# Nanobody variants against the molybdopterin synthase sulfur carrier subunit

The target was the molybdopterin synthase sulfur carrier subunit from Alphaproteobacteria.

Target sequence: MKIKLEFFGPVRDRIGDYPATLTLDACPQTLDALVATLAGQLENGGVLLDPHLRIAINDQLVTRQQTLTLGEGAHIAVLSPFSGG

Starting nanobody, numbered sequentially: QVQLQESGGGLVQAGGSLRLSCAASERITSDDDFGWYRQAPGKEREFVATIPRGDRTFYADSVKGRFTISRDNAKNTVYLQMNSLKPEDTAVYYCAARLKLRGRTSDYWGQGTQVTVSS

Predicted starting complex, target first:
Amino acid sequence: MKIKLEFFGPVRDRIGDYPATLTLDACPQTLDALVATLAGQLENGGVLLDPHLRIAINDQLVTRQQTLTLGEGAHIAVLSPFSGG
Amino acid sequence: QVQLQESGGGLVQAGGSLRLSCAASERITSDDDFGWYRQAPGKEREFVATIPRGDRTFYADSVKGRFTISRDNAKNTVYLQMNSLKPEDTAVYYCAARLKLRGRTSDYWGQGTQVTVSS
């Protein structure tokens, strides 16, 4: 299944070059599975293992408890939270 | 150096609306990221909304459809329009910014503004 990727904030700089469209090797059902799949398929993908990152699917932030329903062409955004405060 | 000042908080009845503003002391550009967080007494600070570069917007489930984040770079100001307020929205609301200044990117936080929603 093909998905679209975007990265925002510091994680974009750390991931480096990435494909705007990626074919997933698996069909992840959880956020943890999705992150693990992306981490394995992207150069520098280890940066995605930071548990503070936020993931949005089709512009909706997902939680760790949600069962994911990914469709063909789903838009996955990875967001860096603000630190400090 | 950089100061973020929130305003627009206050007391409002359930179902009401408030518009929060966050004024930045430095010039902001479309490359800067902004967000709103909130913290209720005895709870951890939680994410509310963000507007990263490119004017994309993302929201927590609890506020999606009721709150709108926006920015006006000419006024160095970020906004949070809060509609259909509920008592559970009661919290101190904090503005956050990720700014690139002199080649460095850093995160900044405001002091917070109280929002109280009465039933």

All structures and binding changes were computed predictions, not laboratory measurements.

## Trial 1: Thr50→Met/Arg53→Met

In CDR2 of the starting design, the first reference, Thr50 grazed target Phe82 and Arg53 lay near the like-charged target Arg12. The edits left predicted binding about where it was. Met50 packed against target Phe82 and Met53 against target Phe8, but neither this nor removing the charge brought a net benefit, and the reference was kept.

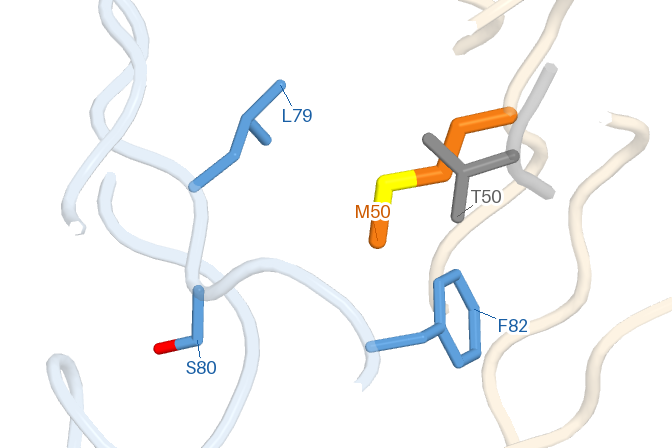
Thr50→Met beside target Leu79, Ser80 and Phe82, with the old side chain gray, the new one orange and target residues blue. Dashes in these pictures mark polar contacts in a single prediction; the text goes by what most predictions agree on, which may be fewer bonds.

## Trial 2: Asp33→Trp/Arg53→Trp

Asp33 in CDR1 rested against target Phe82, and Arg53 sat near target Arg12. The variant was predicted to perform far worse than the reference. It could not be placed reliably on the target, possibly because one or both indole rings were too bulky.

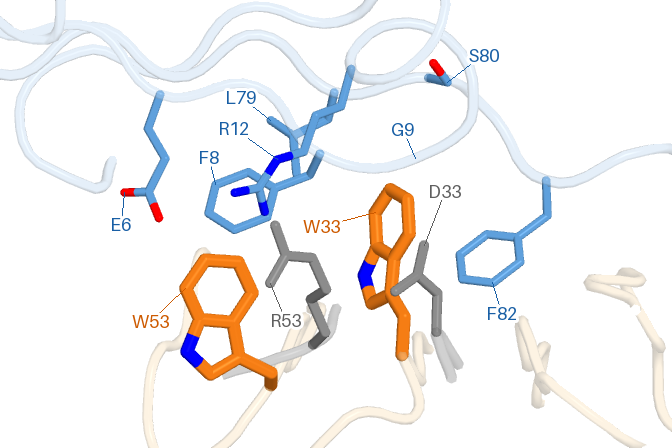
Asp33→Trp/Arg53→Trp with target Glu6, Phe8, Arg12 and Phe82.

## Trial 3: Phe58→Tyr/Ala97→Phe

Phe58 in CDR2 lay against target Phe8, Ala56, Asp59, Ala77 and Leu79, while Ala97 in CDR3 skimmed target Phe82. When the edits were modeled, the complex was stabilized, and this variant became the reference.

Tyr58 kept the old contacts and added target Leu61, whereas Phe97 stayed peripheral. Elsewhere, binder Tyr37 gained a hydrogen bond to the target Phe82 backbone and binder Lys100 a salt bridge to target Asp13, although binder Arg45 lost its bond to target Gly85. Tyrosine plausibly suited this hydrophobic patch with its polar rim, but neither edit was tested alone.

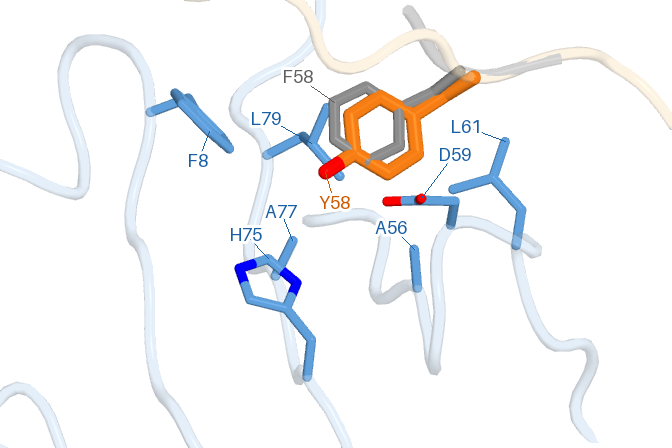
Phe58→Tyr among target Phe8, Ala56, Asp59, Leu61, Ala77 and Leu79.

## Trial 4: Pro52→Lys/Gly103→Lys

Pro52 in CDR2 contacted target Phe8, and Gly103 in CDR3 lay just within reach of target Asp13. The two lysines sharply weakened predicted affinity. No dependable binding mode emerged. A long, charged side chain may have been unsuitable beside the target's aromatic ring, or CDR3 may have needed the flexible glycine.

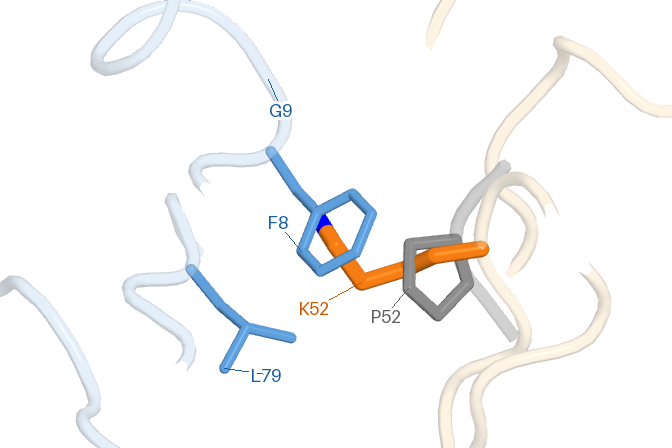
Pro52→Lys, overlaid on the reference pose, with target Phe8, Gly9 and Leu79.

## Trial 5: Phe34→Leu/Tyr58→Trp

Phe34 in CDR1 had marginal contact with target Phe82, while Tyr58 covered the patch around target Ala56 and Leu79. Carrying these edits, the binder was predicted to bind worse than the reference. Trp58 kept most of the patch but lost target Leu61, and binder Lys100 lost its salt bridge. The larger ring may have fitted less well, or Leu34 may have altered the nanobody's own packing.

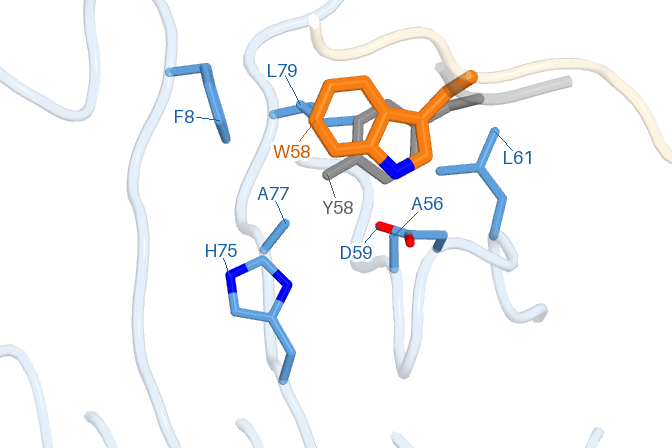
Tyr58→Trp among target Phe8, Ala56, Asp59, Leu61 and Leu79.

## Trial 6: Tyr58→Leu/Arg98→Gln

Tyr58 occupied the same patch. Arg98 in CDR3 lay against target Gly9, Pro10, Ser80 and Phe82 and hydrogen-bonded to the backbone of target Ser80 and Pro81. Predicted binding fell steeply. The complex was too uncertain to assign contacts, and losing either the aromatic ring or the arginine's hydrogen bonds could have been responsible.

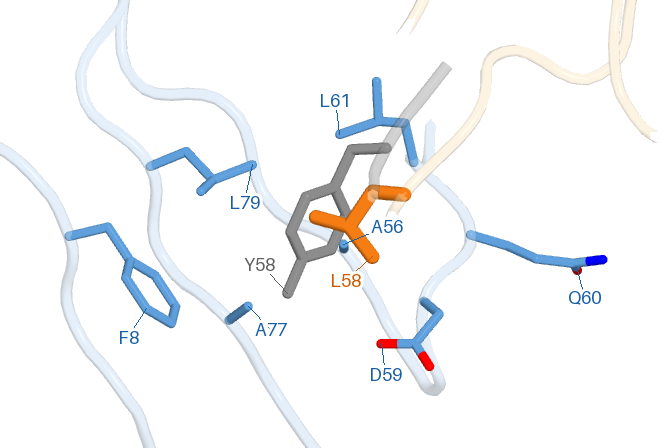
Tyr58→Leu with target Phe8, Ala56, Leu61, Ala77 and Leu79.

## Trial 7: Arg56→Asn/Thr57→Arg

In CDR2, Arg56 formed salt bridges with target Glu6 and Asp59 and a hydrogen bond with target His75, while Thr57 brushed target Asp59. The variant performed worse than the reference in the prediction. Asn56 only grazed target Glu6, Phe8 and His75, and Arg57 found no consistent partner. A positive charge one position along apparently could not replace the salt bridges.

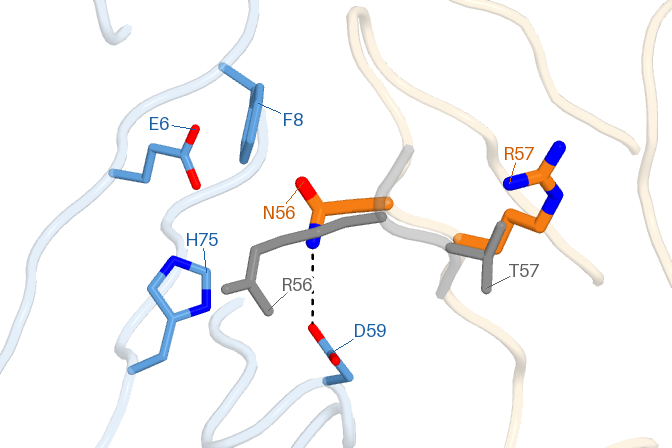
Arg56→Asn/Thr57→Arg near target Glu6, Phe8, Asp59 and His75.

## Trial 8: Pro52→Val/Thr105→Asn

Pro52 sat against target Phe8, and Thr105 in CDR3 lightly touched target Pro10 and Asp13. The modeled complex was stabilized, and the variant became the reference.

Val52 retained the contact with target Phe8, while Asn105 packed against target Pro10 and hydrogen-bonded to target Asp13. Binder Lys64 gained a hydrogen bond to target Gln60, and binder Tyr58 lost contact with target Phe8. A compact hydrophobic residue at 52 and a hydrogen-bond donor facing the target helix may both have helped.

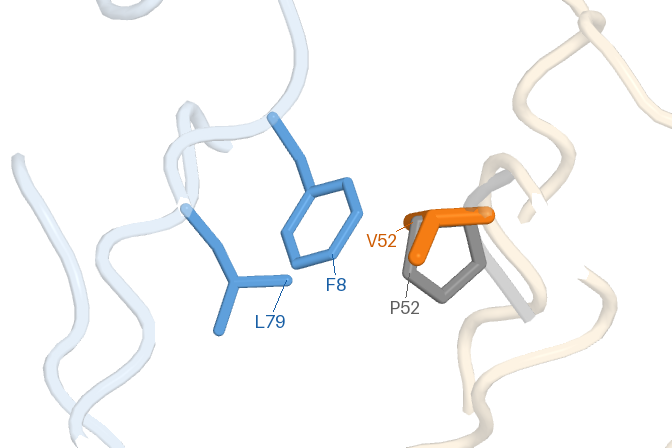
Pro52→Val beside target Phe8 and Leu79.

## Trial 9: Gly35→Ile/Asp107→Thr

Gly35 in CDR1 scarcely reached target Phe82. Asp107 in CDR3 lay against that residue and hydrogen-bonded to the target Ser83 backbone. The edits greatly weakened predicted affinity, leaving no well-defined complex. Isoleucine may have crowded the space around target Phe82, and threonine may have been a poor substitute for the carboxylate.

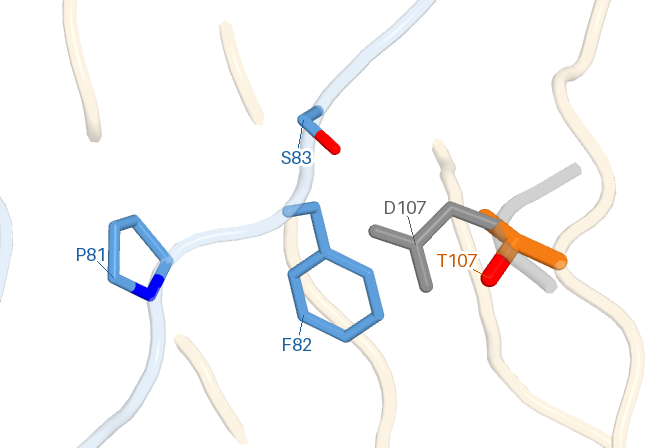
Asp107→Thr, overlaid on the reference pose, with target Pro81, Phe82 and Ser83.

## Trial 10: Arg56→Asn/Ala96→Met

Arg56 paired with target Glu6 and Asp59, and Ala96 in CDR3 contacted target Phe82. With these edits, the binder was expected to bind far worse than the reference. Its position on the target was unresolved. The loss of charge pairing may have been compounded by methionine intruding on the room for target Phe82.

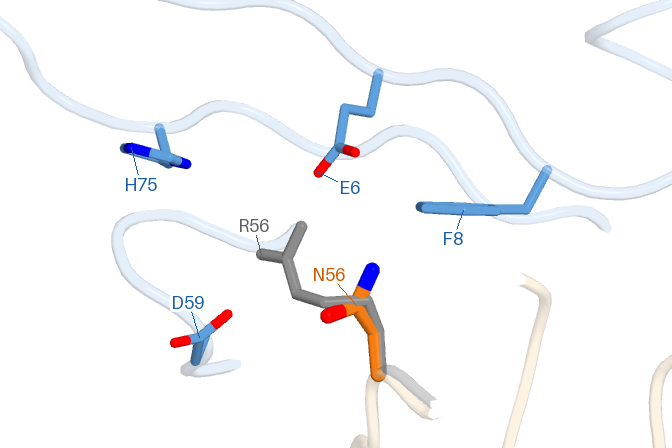
Arg56→Asn, overlaid on the reference pose, with target Glu6, Phe8, Asp59 and His75.

## Trial 11: Asp33→Glu/Tyr59→Pro

Asp33 touched target Phe82 and hydrogen-bonded to the target Gly9 backbone, while Tyr59 in CDR2 skimmed target Leu61. Predicted binding went up, and the variant became the reference.

Glu33 stayed against target Phe82 without the hydrogen bond, and Pro59 remained peripheral, so contacts at the edited positions did not explain the gain. A new salt bridge between binder Arg53 and target Glu6 suggested an indirect effect.

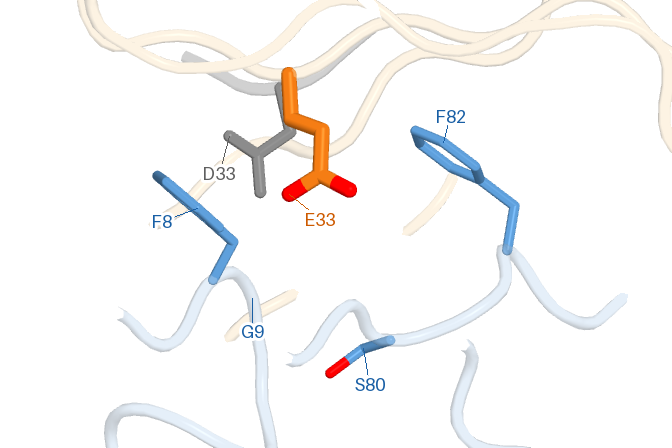
Asp33→Glu with target Phe8, Gly9, Ser80 and Phe82.

## Trial 12: Arg53→Tyr/Ala96→Phe

Arg53 now paired with target Glu6 and lay against target Phe8, while Ala96 contacted target Phe82. The variant was predicted to perform far worse than the reference.

Both new rings kept the packing partners, but the salt bridge disappeared. Binder Tyr37, Arg45 and Arg98 also lost hydrogen bonds to the target backbone at Phe82, Gly84 and Ser80, respectively. Bulk at position 96 may have displaced the target's C-terminal tail.

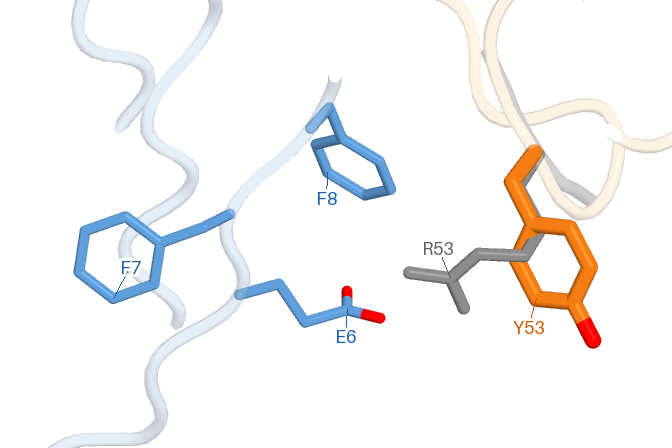
Arg53→Tyr beside target Glu6, Phe7 and Phe8.

## Trial 13: Arg98→Asn/Gly103→Ile

Arg98 contacted target Gly9, Pro10 and Phe82 and bonded to the backbone of target Ser80 and Pro81, while Gly103 grazed target Asp13. When the edits were modeled, the complex was strongly destabilized. Asn98 retained only target Phe82, and Ile103 made no lasting contact. Asparagine was probably too short to span this site, though losing the glycine could also have mattered.

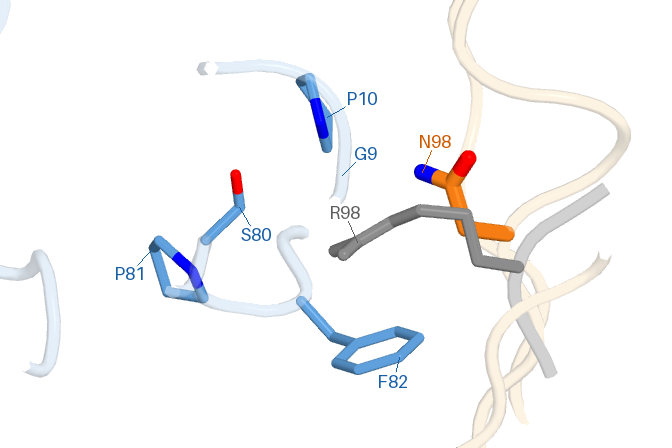
Arg98→Asn with target Gly9, Pro10, Ser80, Pro81 and Phe82.

## Trial 14: Arg98→Gln/Asn105→Thr

Arg98 bridged target Pro10 and the tail, and Asn105 engaged target Pro10 and Asp13. The pair severely weakened predicted affinity. Thr105 preserved both interactions. Gln98 held on to target Pro81 and Phe82 but lost target Gly9, Pro10 and Ser80, making the arginine's removal the likelier cause.

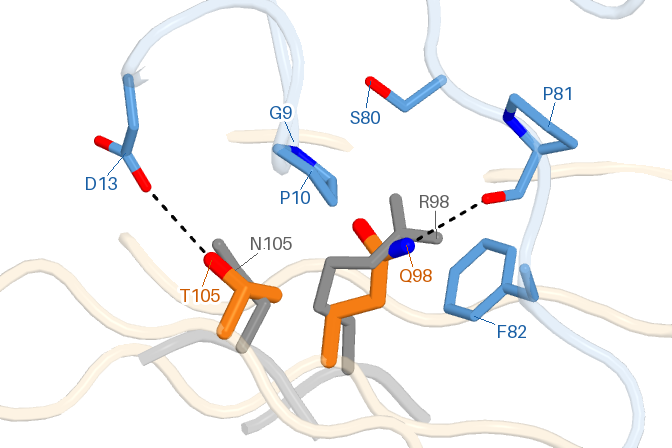
Arg98→Gln/Asn105→Thr with target Pro10, Asp13, Ser80, Pro81 and Phe82.

## Trial 15: Arg98→Val/Asn105→Leu

Arg98 hydrogen-bonded to the target backbone, and Asn105 to target Asp13. Carrying the two hydrophobic replacements, the binder was predicted to bind far worse than the reference.

Val98 touched only target Phe82. Leu105 packed against target Pro10, Arg12 and Asp13, bonding to the last through its own backbone, and binder Glu33 gained a salt bridge to target Arg12. These additions apparently could not offset the loss of arginine's reach and hydrogen bonds.

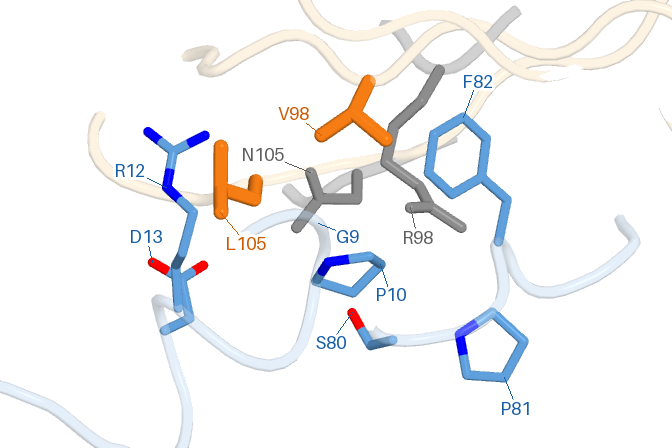
Arg98→Val/Asn105→Leu with target Pro10, Arg12, Asp13, Ser80 and Phe82.

## Trial 16: Gly103→His/Asp107→Met

Gly103 lay at the edge of target Asp13. Asp107 contacted target Phe82 and hydrogen-bonded to the backbone and side chain of target Ser83. Predicted binding dropped sharply.

Met107 kept only the packing, His103 had no stable partner, and binder Trp109 lost contact with target Gly84 and Gly85. Removing the carboxylate probably loosened the tail, although an effect of replacing glycine could not be excluded.

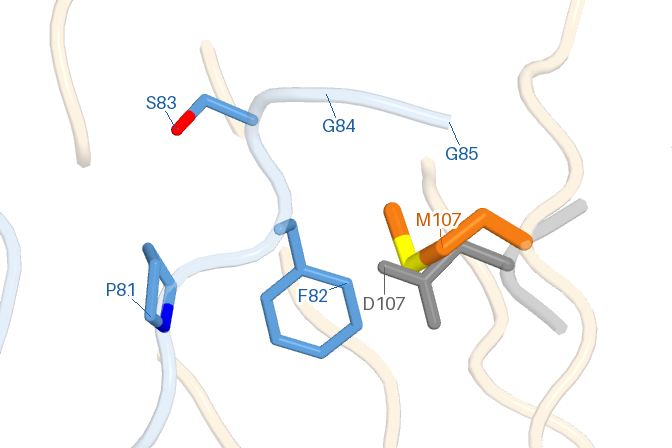
Asp107→Met beside target Phe82, Ser83, Gly84 and Gly85.

## Final design and the features the predictions favored

The trial 11 variant ranked highest, with far better predicted binding than the start. It carried Asp33→Glu/Pro52→Val/Phe58→Tyr/Tyr59→Pro/Ala97→Phe/Thr105→Asn, and its interface was modeled with confidence.

Final sequence: QVQLQESGGGLVQAGGSLRLSCAASERITSDDEFGWYRQAPGKEREFVATIVRGDRTYPADSVKGRFTISRDNAKNTVYLQMNSLKPEDTAVYYCAFRLKLRGRNSDYWGQGTQVTVSS

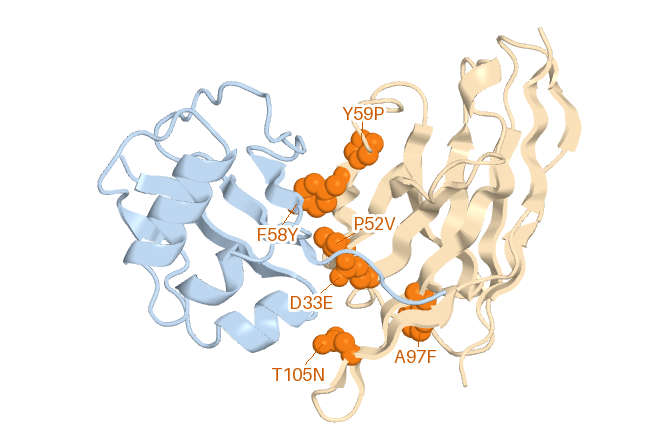
The final complex, with the target pale blue, the binder pale orange and side chains that differ from the start as orange spheres.

The predictions favored a binder that enclosed target Phe82 and hydrogen-bonded along the surrounding tail, whose serines and glycines offered little side-chain surface. Binder Glu33, Tyr37, Ala96, Arg98, Asp107 and Trp109 surrounded the phenylalanine, while Tyr37, Arg45, Arg98, Asp107 and Trp109 held the target backbone. The preferred arrangement combined a small residue at 96, arginine's long hydrogen-bond donor at 98 and a carboxylate at 107.

On the target's strands and adjoining loop, the favored binder residues were tyrosine at 58, a compact hydrophobic residue at 52 against target Phe8, and arginine at 56 facing target Glu6. Binder Arg53 also paired with that glutamate, though an early variant tolerated methionine there. At the helix, binder Lys100 and Asn105 complemented target Asp13.

The predictions disfavored shortening binder Arg56 or Arg98, replacing Asp107, Gly35 or Gly103, and enlarging Ala96. They also disfavored lysine at 52, leucine or tryptophan at 58, and large aromatics at 33 or 53. Because every trial changed two residues, each single-position preference remained an inference.